An arginine on a helix of PilP, a type IV pilus biogenesis protein from Cupriavidus, marks one end of the site studied here. Beyond its positive charge stretches a helical surface rich in leucine and alanine.

The target sequence is: MMLAALRATAEAQNVRLAEAERTLADLETLLTSLPKATTQKAKEEISTSMQAARKTVATAKSTKVEVSALPVEFMTAEKSGISAFEKESVVIAGARHAVGARLPSGEVLVAVDPQSRTVVTDKRIVNVPN

The starting design, a 91-residue minibinder, is: NLSKEAKENFLAILLHIAPPGEFLNYIIDGKKAGVISMDDLRILLENPNSKKQKETLERMKKRFEKNREKILKEYGKEVVEFFEELFKEFL

Computed backbone of the complex, before any changes:
């Protein structure tokens, strides 16, 4: 079961990354046609968020891992801090982190296998058994 | 805490509700779940505090409610709660 995450890691990351790049480009296009009624404050907030999104995509693109070389760690739910495992995200401390995001630990989330409760980061494979 | 002017802008509220760094991911999941389209976002951005904005949000909410159980199963509780809060802020 845990090894299934290894087979899915590169494909899931590539698919999510391609969708993120496509969505970011669509948003950038949309924002070039903002109506003049849009306030300067709103424009600044949008610009800040778009910059953060660009950094997230850039981090995901620059993160290449050889999953077969990663150490495997087993830990409790409490030690991991992960309260939920979703198809392409985890919840840590009430905040959702999708594949490609930098986790509070500083690690980059590479893949999630909810069925096996397994997370792949750029540093390790973490299994959180029930 | 958003300013009054920022609360009138759909995108600013969406950015306020989303956890830091997760804005794009909620848009991606909303698109995949069939709740959001880029046409919806354009209409909402171009028509703040308008009948068009309200009508568009109501259509988005209907799509969300029709698919709520599937969204919960495929995308998780946090995505469902995000959209619940979004619609609460605007409707």
């Amino acid at each position: 079961m845990m090894l299934a995450a290894l087979r899915a890691t590169a494909e899931a990351q590539n698919v999510r990354l391609a969708e993120a790049e496509r969505t970011l480009a669509d948003l950038e296009t949309l924002l070039t046609s903002l109506p003049k009624a849009t306030t300067q404050k709103a424009k600044e907030e949008i610009s800040t968020s778009m910059q953060a999104a660009r950094k997230t995509v850039a981090t995901a693109k620059s993160t290449k891992v050889e999953v077969s070389a990663l150490p495997v760690e087993f830990m409790t739910a409490e030690k991991s801090g992960i309260s939920a495992f979703e198809k392409e995200s985890v919840v840590i401390a009430g905040a959702r982190h999708a594949v490609g995001a930098r986790l509070p630990s500083g690690e980059v989330l590479v893949a999630v296998d909810p069925q096996s409760r397994t997370v792949v980061t750029d540093k390790r494979i973490v299994n959180v058994p029930n | 805490n958003l300013s009054k002017e920022a609360k009138e802008n759909f995108l600013a509220i969406l950015l306020h509700i989303a956890p830091p760094g997760e804005f794009l991911n909620y848009i991606i999941d909303g698109k995949k779940a069939g709740v959001i389209s880029m046409d919806d976002l354009r209409i909402l951005l171009e028509n703040p505090n308008s009948k068009k904005q309200k009508e568009t949000l109501e259509r988005m909410k209907k799509r969300f409610e029709k698919n709520r159980e599937k969204i919960l199963k495929e995308y998780g509780k946090e995505v469902v709660e995000f959209f619940e809060e979004l619609f609460k802020e605007f409707l």

Every structure and binding outcome here is a computed prediction, not a measurement. Each trial mutates the best design so far, called the reference, and is compared with it.

Trial 1 makes p.Asn9Ile in a binder loop, where the asparagine only grazes target Thr38 and Ile46. The mutation is predicted to leave binding about as it is, and it is not kept. Ile9 finds no lasting partner, and small contact shifts elsewhere seem to cancel out. A hydrophobic side chain presumably earns little unless it reaches a surface to cover.

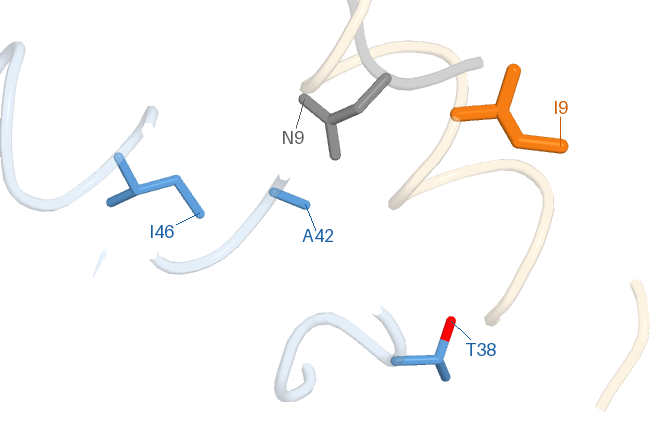
Binder p.Asn9Ile near target Thr38, Ala42 and Ile46, with the old side chain gray, the new one orange and target residues blue. Each close-up shows one of several predicted models, with close polar atoms joined by dashes; the text goes by what most predictions agree on, which may be fewer bonds.

Trial 2 makes p.Met38Trp in binder helix 4, where the methionine lies against target Asp26, Leu27 and Leu30. Predicted binding is essentially unaffected, so Met38 stays. Tryptophan touches the same residues, while binder Phe23 loses target Leu27 and binder Lys31 loses its hydrogen bond to target Thr23. There appears to be room for a large ring, but no net reward.

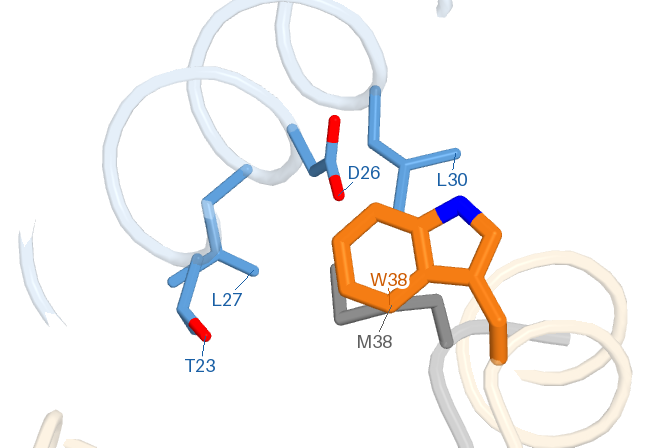
Binder p.Met38Trp with target Thr23, Asp26, Leu27 and Leu30.

Trial 3 introduces p.Ile28Gln in binder helix 3, where the isoleucine nestles among target Arg16, Glu19, Ala20 and Thr23. The prediction is a poorer binder than the reference, and the variant cannot be placed reliably on the target. Even charged residues offer carbon surfaces for packing, and a polar amide probably covers them less well than isoleucine does.

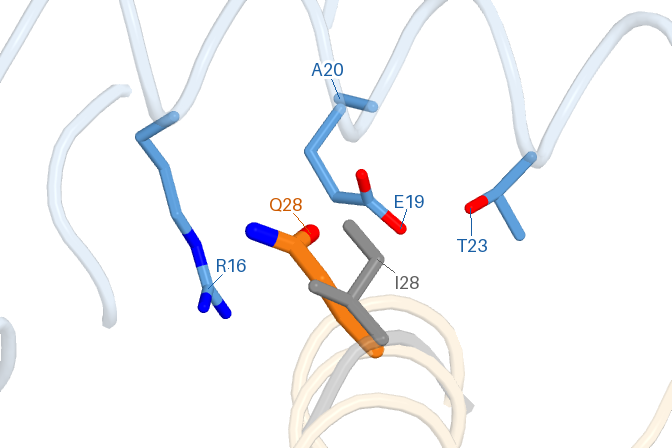
Binder p.Ile28Gln, laid onto the reference pose, with target Arg16, Glu19, Ala20 and Thr23.

Trial 4 tests p.Leu15Lys in binder helix 2, where the leucine rests on target Ile46 and Ser49. The binder bearing it is expected to stick far worse than the reference. No dependable pose emerges, but a plausible cause is the cost of stripping water from a charge to set it against isoleucine.

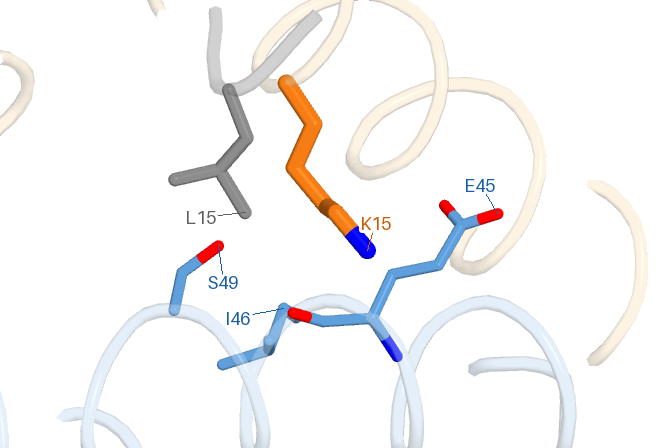
Binder p.Leu15Lys, laid onto the reference pose, with target Glu45, Ile46 and Ser49.

Trial 5 makes p.Lys31Leu in binder helix 3, replacing a lysine that hydrogen-bonds to target Thr23. With this mutation applied, predicted binding is reduced. The modelled arrangement is uncertain, although leucine cannot form that side-chain bond in any pose, which may account for the loss.

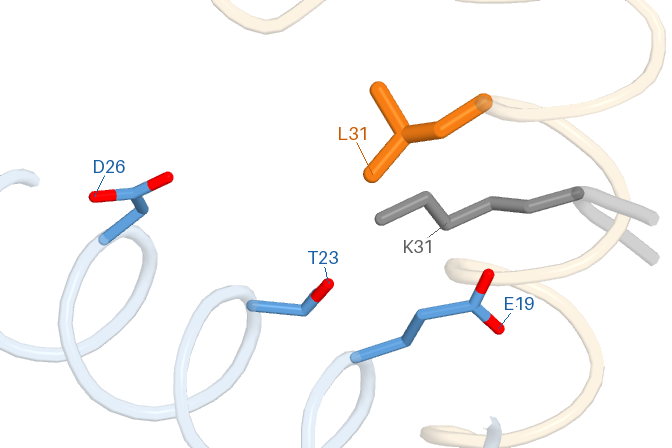
Binder p.Lys31Leu with target Glu19, Thr23 and Asp26.

Trial 6 tests p.Leu15Arg, again replacing the binder leucine that meets target Ile46 and Ser49. Computed affinity is greatly diminished versus the reference. There is no trustworthy pose to inspect, but arginine and lysine together suggest that this patch tolerates positive charge poorly, even with target Glu45 nearby.

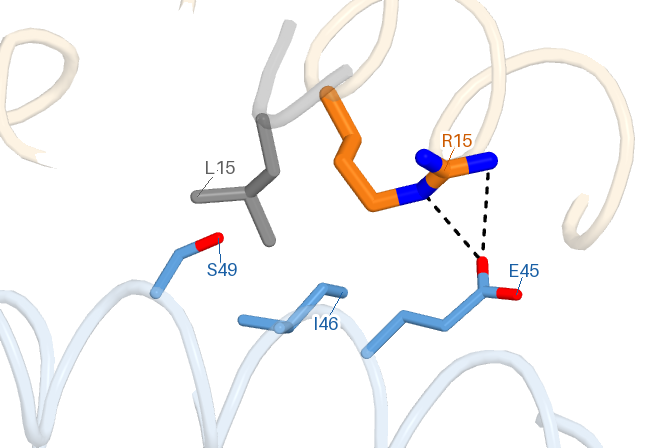
Binder p.Leu15Arg with target Glu45, Ile46 and Ser49.

Trial 7 makes p.Leu15Met at the same binder position, facing target Ile46 and Ser49. The mutation is predicted to strengthen binding, and the variant becomes the reference. Met15 keeps both contacts and reaches target Met50, while binder Asn25 gains a backbone hydrogen bond with target Arg16. Methionine is long and flexible like lysine and arginine but uncharged, so it probably adapts to the nonpolar patch without their penalty.

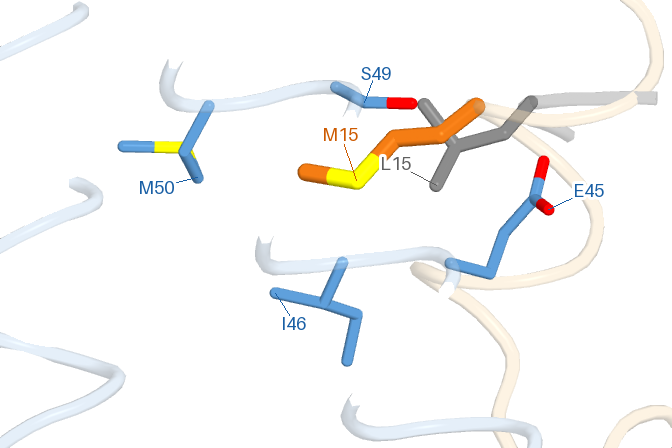
Binder p.Leu15Met with target Glu45, Ile46, Ser49 and Met50.

Trial 8 introduces p.Asp29Lys in binder helix 3, where the aspartate forms a salt bridge with target Arg16. Modelled binding suffers, so Asp29 stays. Lys29 has no stable partner, and binder Phe23 parts from target Ser49, Met50 and Ala53. Reversing the charge removes an attraction and may add repulsion from the arginine.

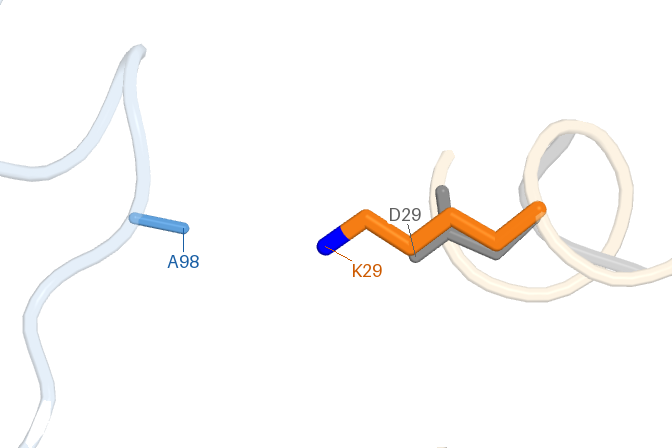
Binder p.Asp29Lys near target Ala98, with the old binder laid onto the new pose.

Trial 9 tests p.Lys31Tyr, at the binder lysine that hydrogen-bonds to target Thr23. This is predicted to be a far poorer binder than the reference, and its placement is unresolved. Tyrosine can donate a hydrogen bond, but its rigid ring may put the donor out of position. Taken with the leucine result, this suggests a preference for a flexible, polar side chain.

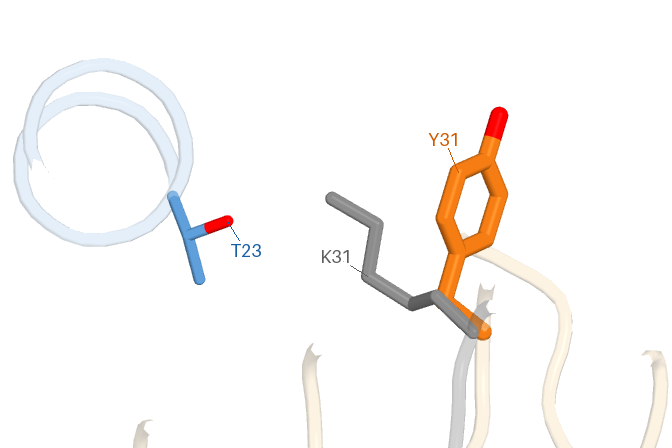
Binder p.Lys31Tyr, laid onto the reference pose, with target Thr23.

Trial 10 combines p.Phe10Pro, p.Gly21Tyr and p.Glu78Thr, in binder helices 2, 3 and 6. Phe10 and Glu78 have no persistent target contact, and Gly21 just brushes target Ala52 and Thr56. The binder bearing all three is expected to stick better than the reference, and it takes over that role.

Binder Tyr21 now spans target Thr56, Val57 and the stretch from Ala98 to Ala101, hydrogen-bonding to the Val99 backbone. Binder Thr78 hydrogen-bonds to target Glu86 and lies against target Arg96, while binder Pro10 makes no lasting contact. The ring plausibly fills space that glycine leaves empty, and threonine should suit an acidic neighbor better than glutamate does. Because the mutations arrive together, none can be given the credit alone.

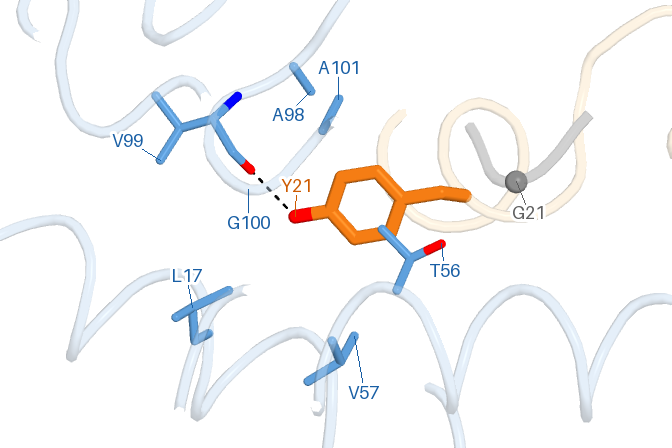
Binder p.Gly21Tyr with target Leu17, Thr56, Val57 and Ala98 to Ala101, the old binder laid onto the new pose.

Trial 11 makes p.Leu41Ile in binder helix 4, where the leucine scarcely reaches target Leu27 and Leu30. With it applied, predicted binding is enhanced, and the mutation joins the reference. Ile41 settles against both leucines, although binder Asn25 loses its backbone hydrogen bond with target Arg16. Moving the side chain's branch point seems to improve the fit without changing size or polarity.

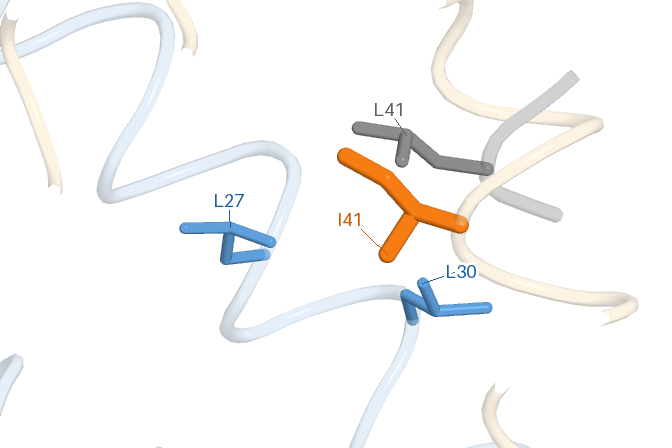
Binder p.Leu41Ile with target Leu27 and Leu30.

Trial 12 combines p.Leu2Val, p.Leu24Arg and p.Arg42Lys. Binder Leu2 grazes target Glu45, binder Leu24 sits on target Ala20, Thr23 and Leu24, and binder Arg42 leans on target Leu30. Computed affinity falls far below that of the reference. Val2 has no steady partner, and Lys42 keeps the contact with target Leu30. Arg24 retains only target Ala20 from the old patch and forms a salt bridge with target Glu88. Placing a charge in that hydrophobic seat is the likeliest cause, though it is not tested alone.

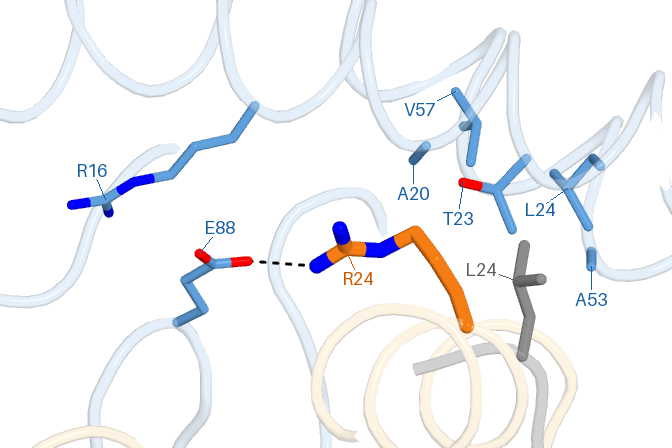
Binder p.Leu24Arg with target residues including Ala20, Thr23, Leu24 and Glu88.

Trial 13 introduces p.Glu22Trp in binder helix 3. The glutamate lies along target Arg96, His97 and Ala98, with a salt bridge to Arg96 and a hydrogen bond to the Ala98 backbone. The mutation is predicted to weaken binding greatly. Trp22 touches target Glu88, Ser89 and Ala98 but makes neither polar link, and binder Tyr21 loses target Gly100 and Ala101. Bulk apparently cannot replace a well-placed carboxylate.

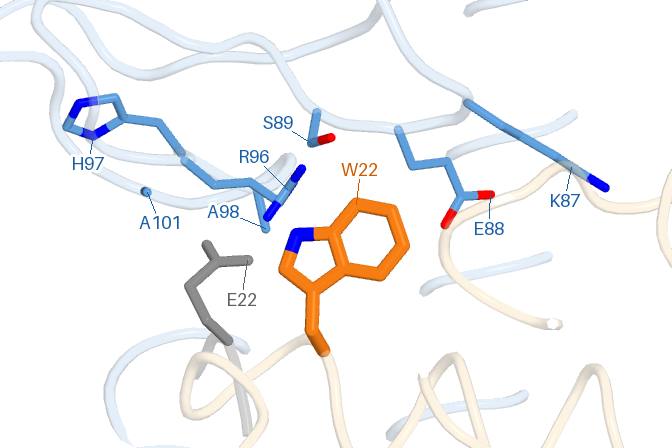
Binder p.Glu22Trp with target residues including Glu88, Ser89, Arg96, His97 and Ala98.

Trial 14 combines p.Glu22Met, p.Ile28Leu and p.Glu46Ile. Binder Glu22 pairs with target Arg96, binder Ile28 covers target Arg16, Glu19, Ala20 and Thr23, and binder Glu46 touches target Leu34. Predicted binding suffers, and the set is dropped. Met22 meets target Ser89 and Ala98 without a salt bridge, Leu28 keeps only target Glu19, and the new Ile46 skims target Pro35. Lost charge pairing and looser packing may both contribute, in shares this trial cannot separate.

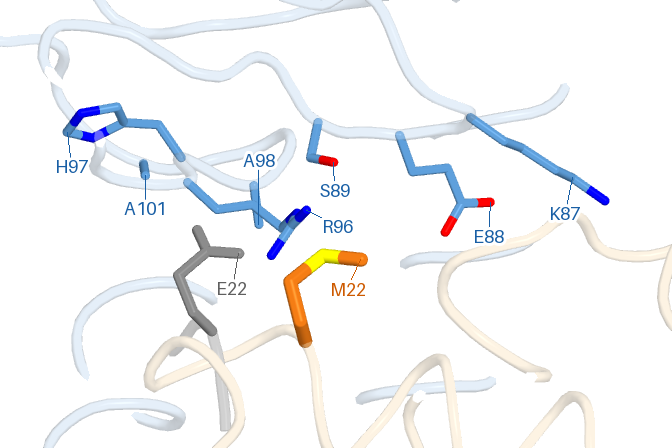
Binder p.Glu22Met with target residues including Ser89, Arg96, His97 and Ala98.

Trial 15 makes p.Tyr75Asp in binder helix 5, where the tyrosine lightly touches target Glu86 and Lys87. The prediction is a far poorer binder than the reference. Asp75 only brushes target Lys87, and binder Tyr21 loses its hydrogen bond to target Val99. The faint contacts at position 75 do not explain so large a drop. Perhaps the ring supports the binder's own fold, or target Glu86 repels the new charge.

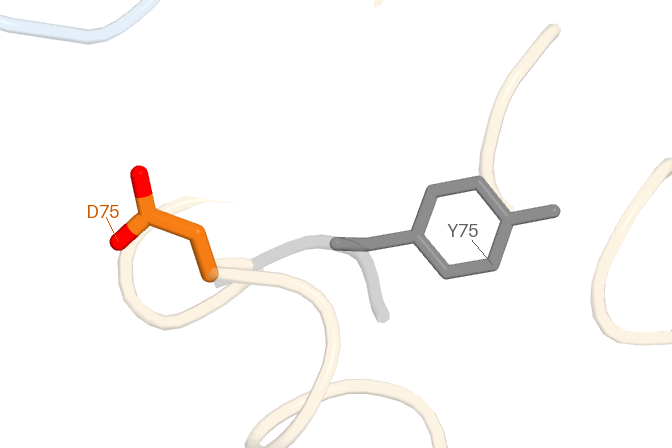
Binder p.Tyr75Asp, the old binder laid onto the new pose, with no target residue close enough to draw.

Trial 16 combines p.Met15Val, p.Tyr21Gly and p.Thr78Glu. Binder Met15 rests on target Ile46 and Ser49, binder Tyr21 fills the space between target Val57 and Val99, and binder Thr78 bonds to target Glu86. This variant is expected to stick far worse than the reference. The pose shifts, and although Val15 touches target Glu45, Ile46 and Ser49, Gly21 and Glu78 hardly reach the target. That fits a role for binder Tyr21 and Thr78, but the valine may share the blame.

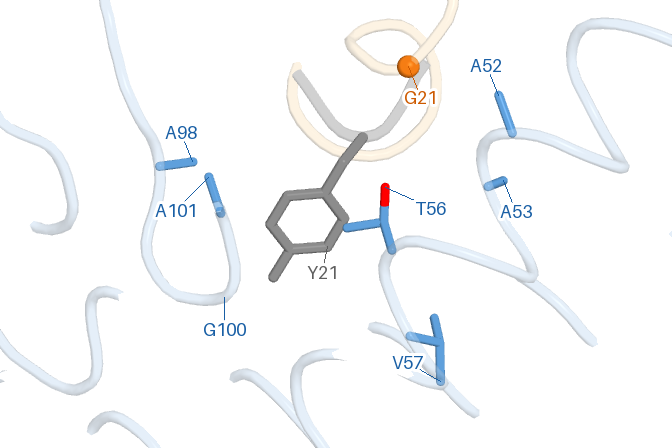
Binder p.Tyr21Gly with target residues including Ala52, Thr56, Val57 and Ala98.

Trial 17 tests p.Leu24Ala in binder helix 3, where the leucine contacts target Ala20, Thr23 and Leu24. With it applied, modelled binding is sharply reduced. Ala24 no longer reaches target Thr23, and binder Tyr21 loses its hydrogen bond to target Val99. Along with the arginine variant, this suggests that the position needs both nonpolar character and enough volume to seat the helix.

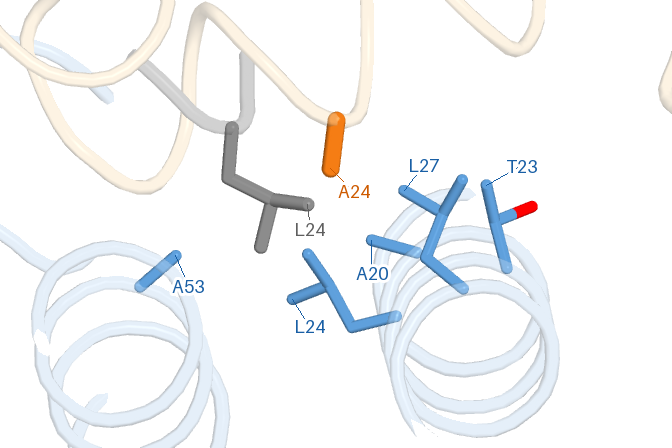
Binder p.Leu24Ala with target Ala20, Thr23, Leu24, Leu27 and Ala53.

Trial 18 makes p.Leu45Phe in binder helix 4, where the leucine lies against target Leu30 and Leu34. Predicted affinity is greatly diminished versus the reference. Phe45 keeps both partners and adds target Ile46, so the contacts alone do not explain the result. The rigid ring may crowd a space that leucine already fills.

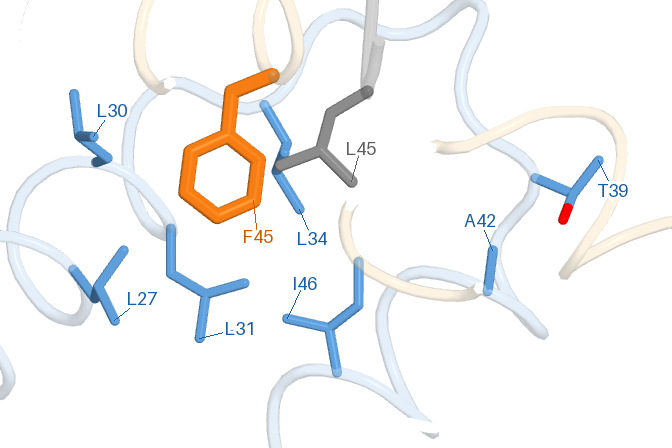
Binder p.Leu45Phe with target residues including Leu30, Leu34 and Ile46.

The best design overall is the reference established in trial 11, which carries p.Phe10Pro, p.Leu15Met, p.Gly21Tyr, p.Leu41Ile and p.Glu78Thr. It is predicted to bind far better than the starting design, and its interface is modelled with confidence.

Its sequence is: NLSKEAKENPLAILMHIAPPYEFLNYIIDGKKAGVISMDDIRILLENPNSKKQKETLERMKKRFEKNREKILKEYGKTVVEFFEELFKEFL

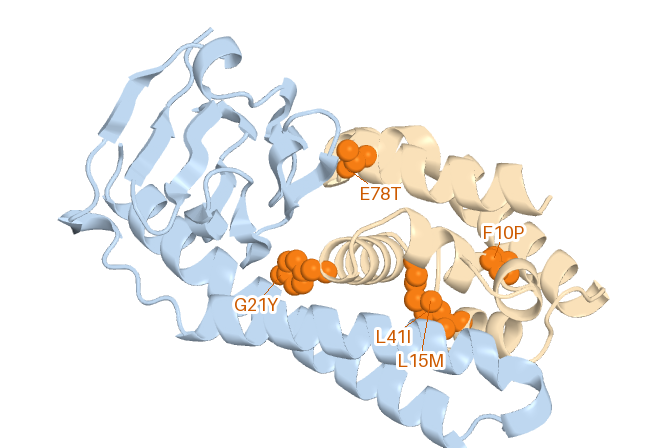
The whole final complex, with the target pale blue, the binder pale orange and side chains that differ from the start as orange spheres.

Against this target's helices, the predictions favor uncharged, medium-sized side chains of closely fitting shape. Binder Leu24 and Ile28 cover the surface around target Ala20 and Thr23, binder Ile41 and Leu45 follow target Leu27, Leu30 and Leu34, and binder Met15 meets target Ile46. Around that core, the predictions favor matched polar partners: acidic binder Glu22 and Asp29 for target Arg96 and Arg16, and flexible binder Lys31 for target Thr23. Binder Tyr21 and Thr78 extend the interface to the target's Val99 backbone and Glu86, although their support comes only from combined mutations.

The predictions argue against positive charge at binder positions 15 and 29, and probably 24, as well as a polar amide at 28, a small side chain at 24, or a hydrophobic or aromatic replacement at 22 or 31. They also favor keeping binder Tyr75 over aspartate, despite its slight contact. Extra bulk is merely tolerated at binder position 38 and is costly at 45, so a larger side chain appears worthwhile only where there is empty space to fill.